# Designing a minibinder against a peptidase A2 domain

A loop proline, neighboured by nonpolar side chains and ringed by charged ones, marks this site on the Peptidase A2 domain-containing protein from a Chloroflexota bacterium.

Target sequence: MRNPYSQDYAPPMPILKIRLSFPGQAPITDELTAIVDTGSDGTIAPPRFIAPFRSDETDRTWLVSPWGERRLEMVYVLDIHIGSLCLPSVRVVKDSRGKELILGRDVLNKLRVLLDGPAQTTEILEPKSKRK

Starting minibinder, 93 residues: SKNRKVIRKVYDIKDGSVQVYIIVVDGNVTVTIIIEKDNGGVAILQFKMRIEDGNIIITVSVEQLNKKVEFDEEIIKIIEEAVKLGKEILKEQ

A model of the two together, with the target as the first chain:
């Protein structure tokens, strides 16, 4: 799977196209643009991307800004679909003040991701053990 | 383990878009309406519907983000149709 960087940013931003679902279910959203951000510990989403997934069993956690300001935010447990790949039961933190859906290291550490700067593409590589 | 029925509708409006999700779980219905304006304003409405002792109970929440979203007649009509459909589905449960 390969996605061009978003040209809405200067310099252009690496992104992945994703869809979201309830755990164990088919995707219910359209294709969403998510920022690839190795600087983020976790995956976070503004409410407009995740509002349909509210659950009474959702936990809360602190979302901490780079300047140390923190807010208590809801946690959504949902599946992230990247092409045909499904990452199950990801804890996505609501970001009530943010503008972008961000894939952090909790997601990225489960993937073989190639950021090709000269080509301005993000690519998901196949696992070596599956190639045979 | 819970089965979910999901109905999704998308509307283009003069200055933005509206997404409607109707989600049915265990006989309860949640209508989620996401209004996104070209100027960056976002409004999210949720109508959680259940039947309790023969009565329809609806809990409503509204969230506005970035810039205030004015609810014009076009948006109000979409909201009313979505809520009506949610109630019809609830009664079928």
């Amino acid at each position: 799977m390969r996605n061009p960087y978003s040209q809405d940013y200067a310099p252009p931003m690496p992104i992945l196209k994703i869809r979201l679902s309830f755990p164990g279910q088919a995707p219910i959203t359209d294709e969403l643009t998510a920022i690839v951000d190795t600087g983020s510990d976790g995956t976070i989403a503004p409410p407009r991307f995740i509002a349909p997934f509210r659950s009474d069993e959702t936990d809360r956690t602190w979302l901490v800004s780079p300047w140390g300001e923190r807010r208590l935010e809801m946690v959504y447990v949902l599946d992230i679909h990247i092409g045909s790949l499904c990452l199950p039961s990801v804890r996505v933190v609501k970001d009530s003040r943010g503008k972008e859906l961000i894939l952090g290291r909790d997601v990225l550490n489960k993937l073989r991701v190639l950021l090709d700067g000269p080509a301005q593409t993000t690519e998901i590589l196949e696992p070596k053990s599956k190639r045979k | 383990s819970k089965n979910r029925k999901v109905i999704r509708k998308v509307y283009d409006i003069k200055d933005g878009s509206v997404q409607v999700y109707i989600i049915v779980v265990d006989g309860n219905v949640t209508v989620t309406i996401i209004i996104e304006k070209d100027n960056g304003g976002v409004a999210i409405l949720q109508f959680k519907m259940r039947i309790e002792d023969g009565n329809i109970i609806i809990t409503v929440s509204v969230e506005q983000l970035n810039k205030k979203v004015e609810f014009d007649e076009e948006i109000i009509k979409i909201i009313e149709e979505a809520v009506k459909l949610g109630k019809e589905i609830l009664k079928e449960q």

All structures and outcomes here are computed predictions, and none has been measured.

The binder lays five strands across the proline, target P52, and its surroundings. Each trial is compared with the current lead, initially the starting design. Target residues are always marked as such; all others belong to the binder.

Trial 1. Problem: What does L to V at position 90 do? Solution: Predicted binding is about the same. Neither side chain at this helix position makes steady contact with the target, and the change is not kept.

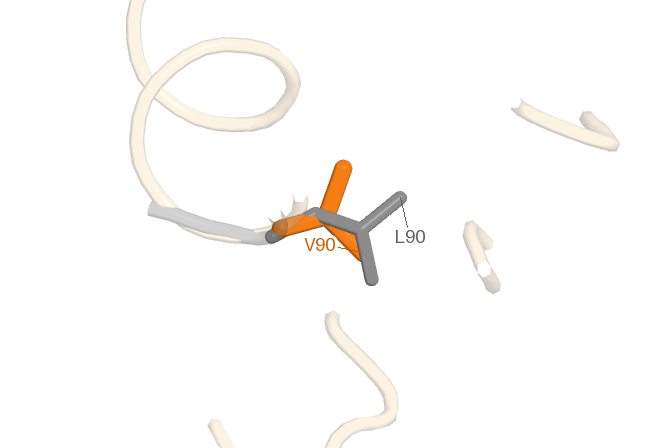
L to V at position 90, with no target residue near enough to draw; close-ups show old side chains in gray, new ones in orange and target residues in blue. Dashes in these pictures mark polar contacts in a single prediction; the discussion ignores those that don't recur across predictions.

Trial 2. Problem: What follows from R to E at position 4, I to W at 34, V to N at 42 and L to V at 65? Solution: Predicted binding is far weaker, and the set is dropped. The original side chains cover target F22, P47, R48 and P52. The variant cannot be placed reliably, so crowding by the bulky tryptophan is only one possible cause.

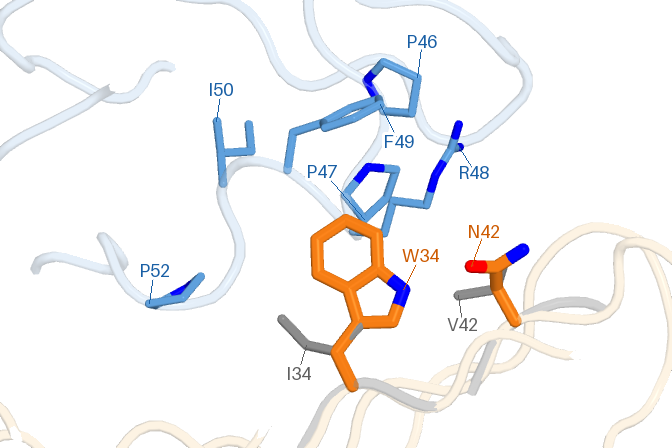
I to W at position 34 and V to N at 42, overlaid on the earlier pose near target P47, R48 and P52.

Trial 3. Problem: How does Q to E at position 46 fare? Solution: Predicted binding holds level, so Q46 stays. On strand 4, a hydrogen bond to the backbone of target A51 gives way to a salt bridge with target R54, while R4 pairs with target D56. The gains and the loss may cancel.

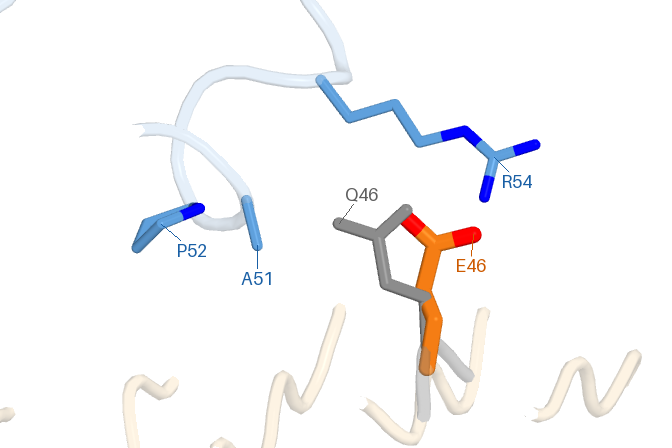
Q to E at position 46, with target A51, P52 and R54.

Trial 4. Problem: What about R to Y at position 4, E to L at 36, E to Q at 63 and L to E at 65? Solution: Predicted binding is weaker, and none is kept. Neutral side chains at 36 and 63 give up salt bridges to target R48 and K94. That plausibly outweighs new packing by Y4 against target Q25 and V25 against target R54.

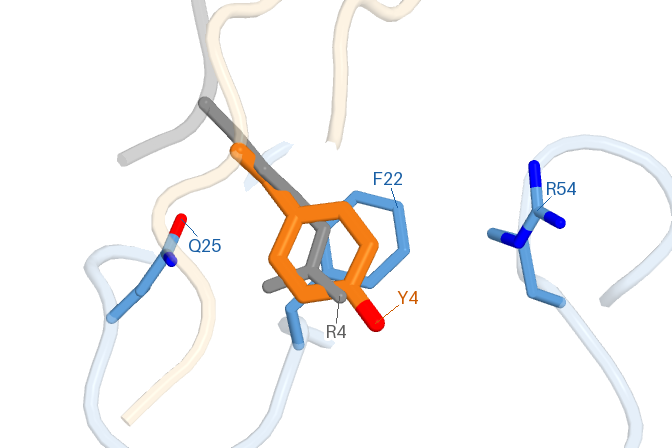
R to Y at position 4, with target F22, Q25 and R54.

Trial 5. Problem: What comes of Y to E at position 21? Solution: Predicted binding becomes far weaker, so Y21 stays. From strand 2, its ring rests against target I28 and P52. The variant has no dependable placement, but a charge probably suits this nonpolar patch poorly.

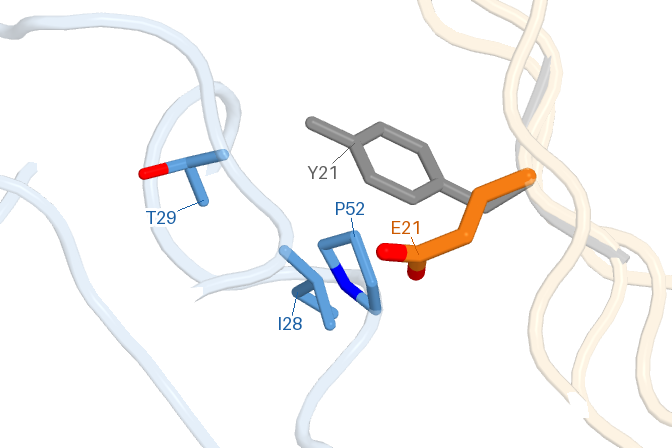
Y to E at position 21, overlaid on the earlier pose near target I28, T29 and P52.

Trial 6. Problem: How does I to T at position 34 compare? Solution: Weaker predicted binding leaves I34 in place. On strand 3, isoleucine spans target R48 and P52, whereas the smaller, polar threonine reaches only the arginine. Losing the proline seems to outweigh new bonds from R4 to target D56 and from Y21 to the backbone of target I28.

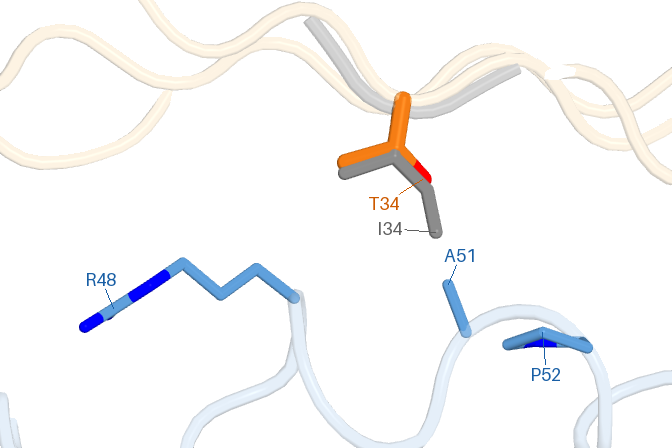
I to T at position 34, with target R48, A51 and P52.

Trial 7. Problem: What happens with R to P at position 4, R to E at 8, T to V at 32 and K to P at 68? Solution: Predicted binding is far weaker, and the set is discarded. On strand 1, the salt bridge from R8 to target D30 becomes a meeting of negative charges. Position 32 also loses target P52, and Y21 loses target I28. Repulsion likely contributes, though no change is isolated.

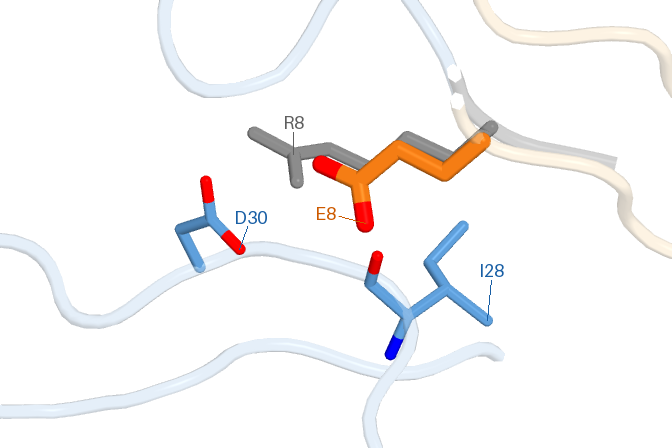
R to E at position 8, with target I28 and D30.

Trial 8. Problem: What does T to N at position 30 do? Solution: Predicted binding is stronger, and this becomes the current lead. Neither residue at this strand 3 position steadily touches the target, so direct contact cannot explain it. A new salt bridge from binder K48 to target D56 suggests an indirect effect.

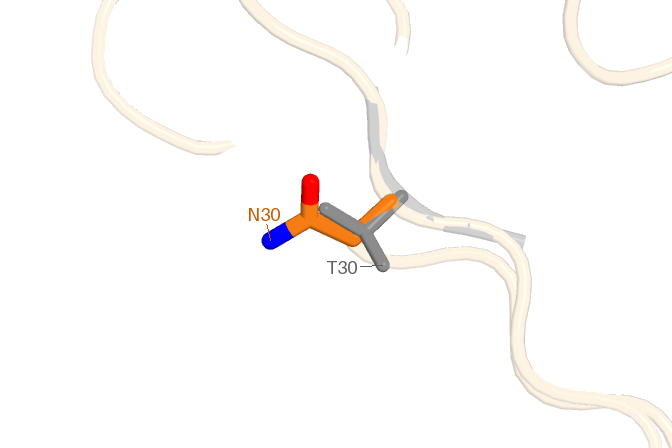
T to N at position 30, with no target residue near enough to draw.

Trial 9. Problem: How do V to G at position 25, N to T at 30, E to Y at 36 and Q to E at 46 fare? Solution: Together they make predicted binding far weaker and are dropped. E46 pairs with target R54, but target R48 loses both its salt bridge from position 36 and its packing with I34. Undoing N30 and putting flexible glycine in strand 2 may add to the cost.

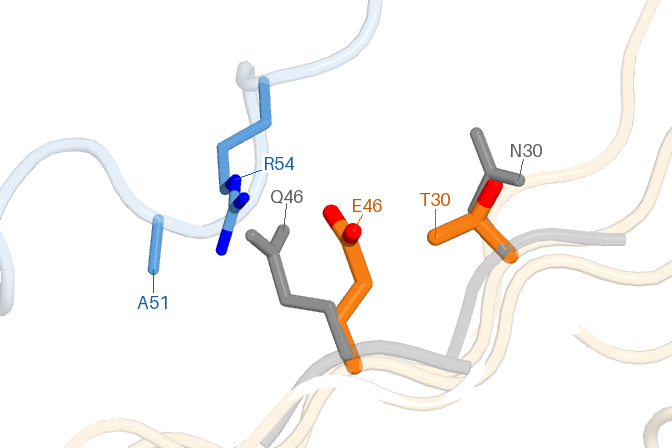
Q to E at position 46 and N to T at 30, with target A51 and R54.

Trial 10. Problem: What follows from R to H at position 4, I to V at 23, T to V at 32 and Q to E at 46? Solution: Predicted binding is stronger, and all four enter the current lead. Loop residue H4 keeps contact with target F22 and adds hydrogen bonds to target Q25 and D56. V23 retains target F22 but releases target P52, while V32 offers target A51 and P52 a wholly nonpolar surface. E46 and E63 form salt bridges with target R54, and K2 replaces K48 opposite target D56. No single change can take the credit.

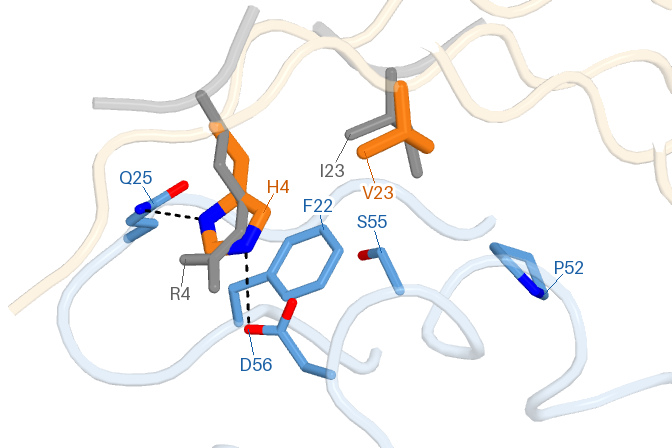
R to H at position 4 and I to V at 23, with target F22, Q25, P52 and D56.

Trial 11. Problem: What about H to R at position 4, N to T at 30, E to S at 63 and N to D at 66? Solution: Predicted binding turns weaker, and the current lead stands. On strand 5, short, neutral serine forfeits salt bridges to target R54 and K94. R4 bonds to target Q25 and D56, but K2 loses both. These losses may share the blame with the removal of N30.

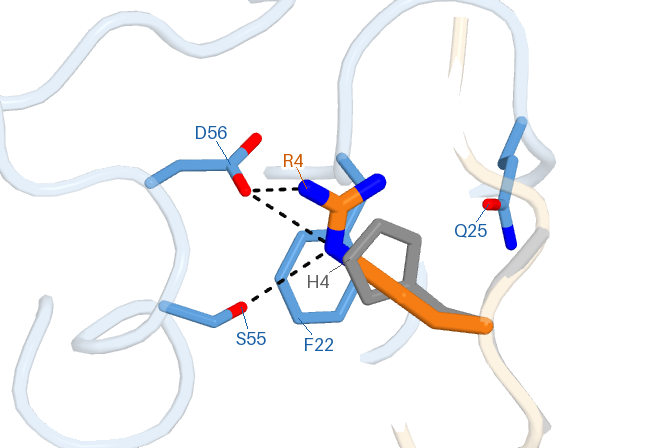
H to R at position 4, with target F22, Q25, S55 and D56.

Trial 12. Problem: How does N to R at position 3 compare? Solution: Predicted binding is essentially unchanged, so N3 remains. The longer loop side chain lies against target Q25, which asparagine only grazes, but this apparently adds little.

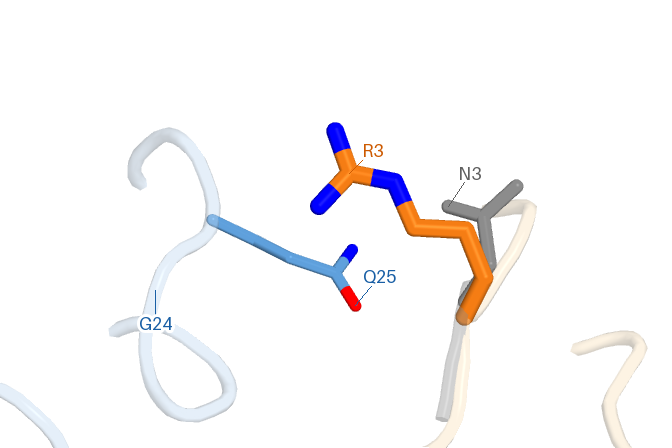
N to R at position 3, with target G24 and Q25.

Trial 13. Problem: What comes of V to K at position 10? Solution: Predicted binding stays level, and V10 is retained. From strand 1, lysine forms a salt bridge with target D30, where valine has no lasting contact. With R8 already there, a second positive partner may be redundant.

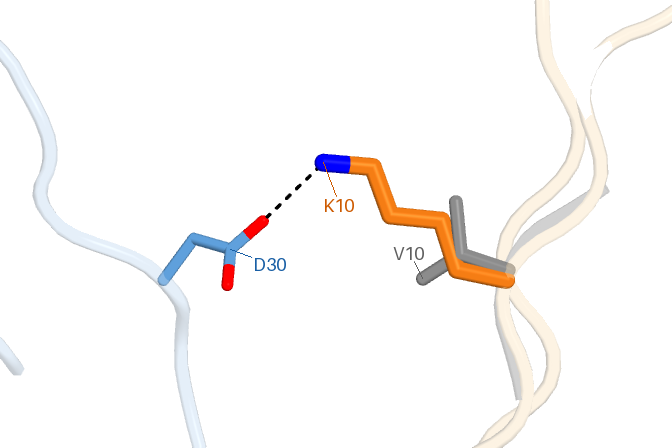
V to K at position 10, with target D30.

Trial 14. Problem: What happens with V to Q at position 25? Solution: The result is weaker predicted binding, so V25 stays. Both side chains merely brush target S55, but glutamine also approaches target D56, which loses its salt bridge with K2 and its packing with H4. The longer side chain may disturb that network.

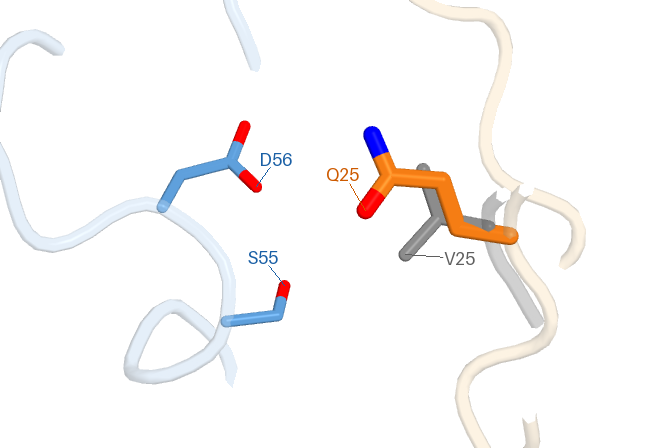
V to Q at position 25, with target S55 and D56.

Trial 15. Problem: How do R to Q at position 8, V to I at 42, E to M at 46 and L to A at 65 fare? Solution: Predicted binding is far weaker, and all are discarded. They remove the charges paired with target D30 and R54, enlarge a side chain against target R48 and shrink one against target P47. Without a trustworthy model of the complex, the cause remains uncertain.

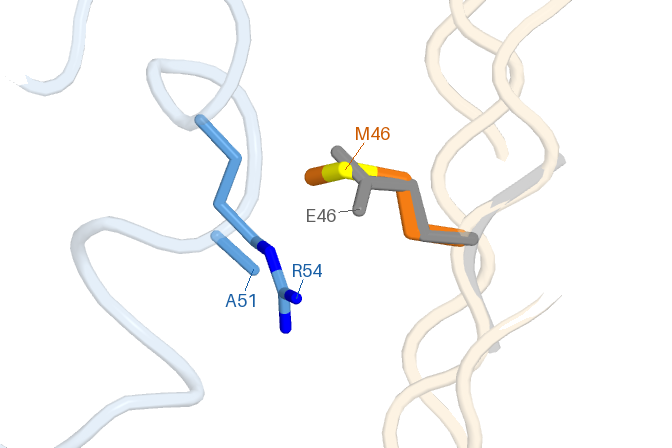
E to M at position 46, overlaid on the earlier pose near target A51 and R54.

Trial 16. Problem: What does V to I at position 32 do? Solution: It leaves predicted binding much the same, and V32 stays. Both side chains cover target A51 and P52, so the extra carbon finds no new partner.

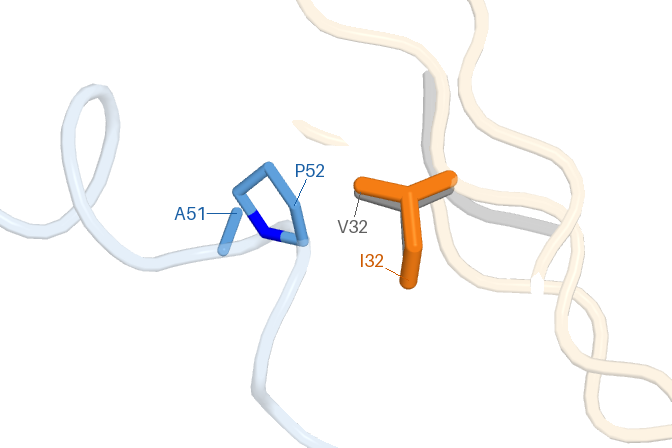
V to I at position 32, with target A51 and P52.

Trial 17. Problem: What follows from R to H at position 8? Solution: Predicted binding hardly moves, and R8 remains. Histidine only skims target I28 and D30 and loses the salt bridge to the latter. That bridge therefore seems dispensable, although a negative charge here may still be costly.

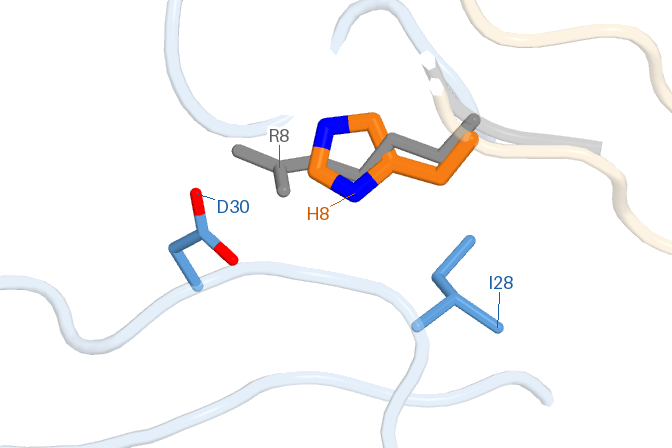
R to H at position 8, with target I28 and D30.

The best design overall comes from trial 10 and carries H4, V23, N30, V32 and E46. Its predicted binding is far stronger than that of the starting design, and its interface is modelled with confidence.

Final sequence: SKNHKVIRKVYDIKDGSVQVYIVVVDGNVNVVIIIEKDNGGVAILEFKMRIEDGNIIITVSVEQLNKKVEFDEEIIKIIEEAVKLGKEILKEQ

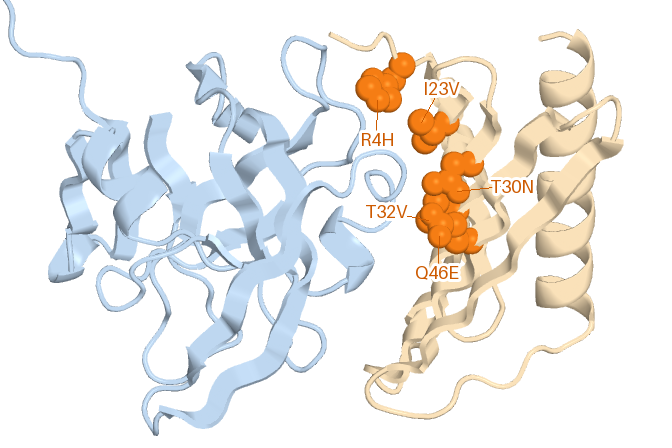
The final complex, with the target pale blue, the binder pale orange and side chains that differ from the start as orange spheres.

The predictions favor a nonpolar centre over target P52, with aromatic Y21 also reaching target I28 and medium-sized I34 also reaching target R48. Valine or isoleucine serves at 32, while V6, V23, V42, I44 and L65 complete the packing.

Around that centre, they favor glutamates at 36, 46 and 63 facing target R48, R54 and K94, with K2 and H4 bonding to target Q25 and D56. Support for these comes mostly from grouped changes, and E46 alone makes no clear difference. Asparagine at 30 is favored on its own, for reasons the contacts leave open, and position 8 accepts arginine or histidine.

The predictions argue against a negative charge at 21, a small polar residue at 34 and glutamine at 25. Less certainly, they also disfavor an acid beside target D30 and stripping the glutamates from the rim.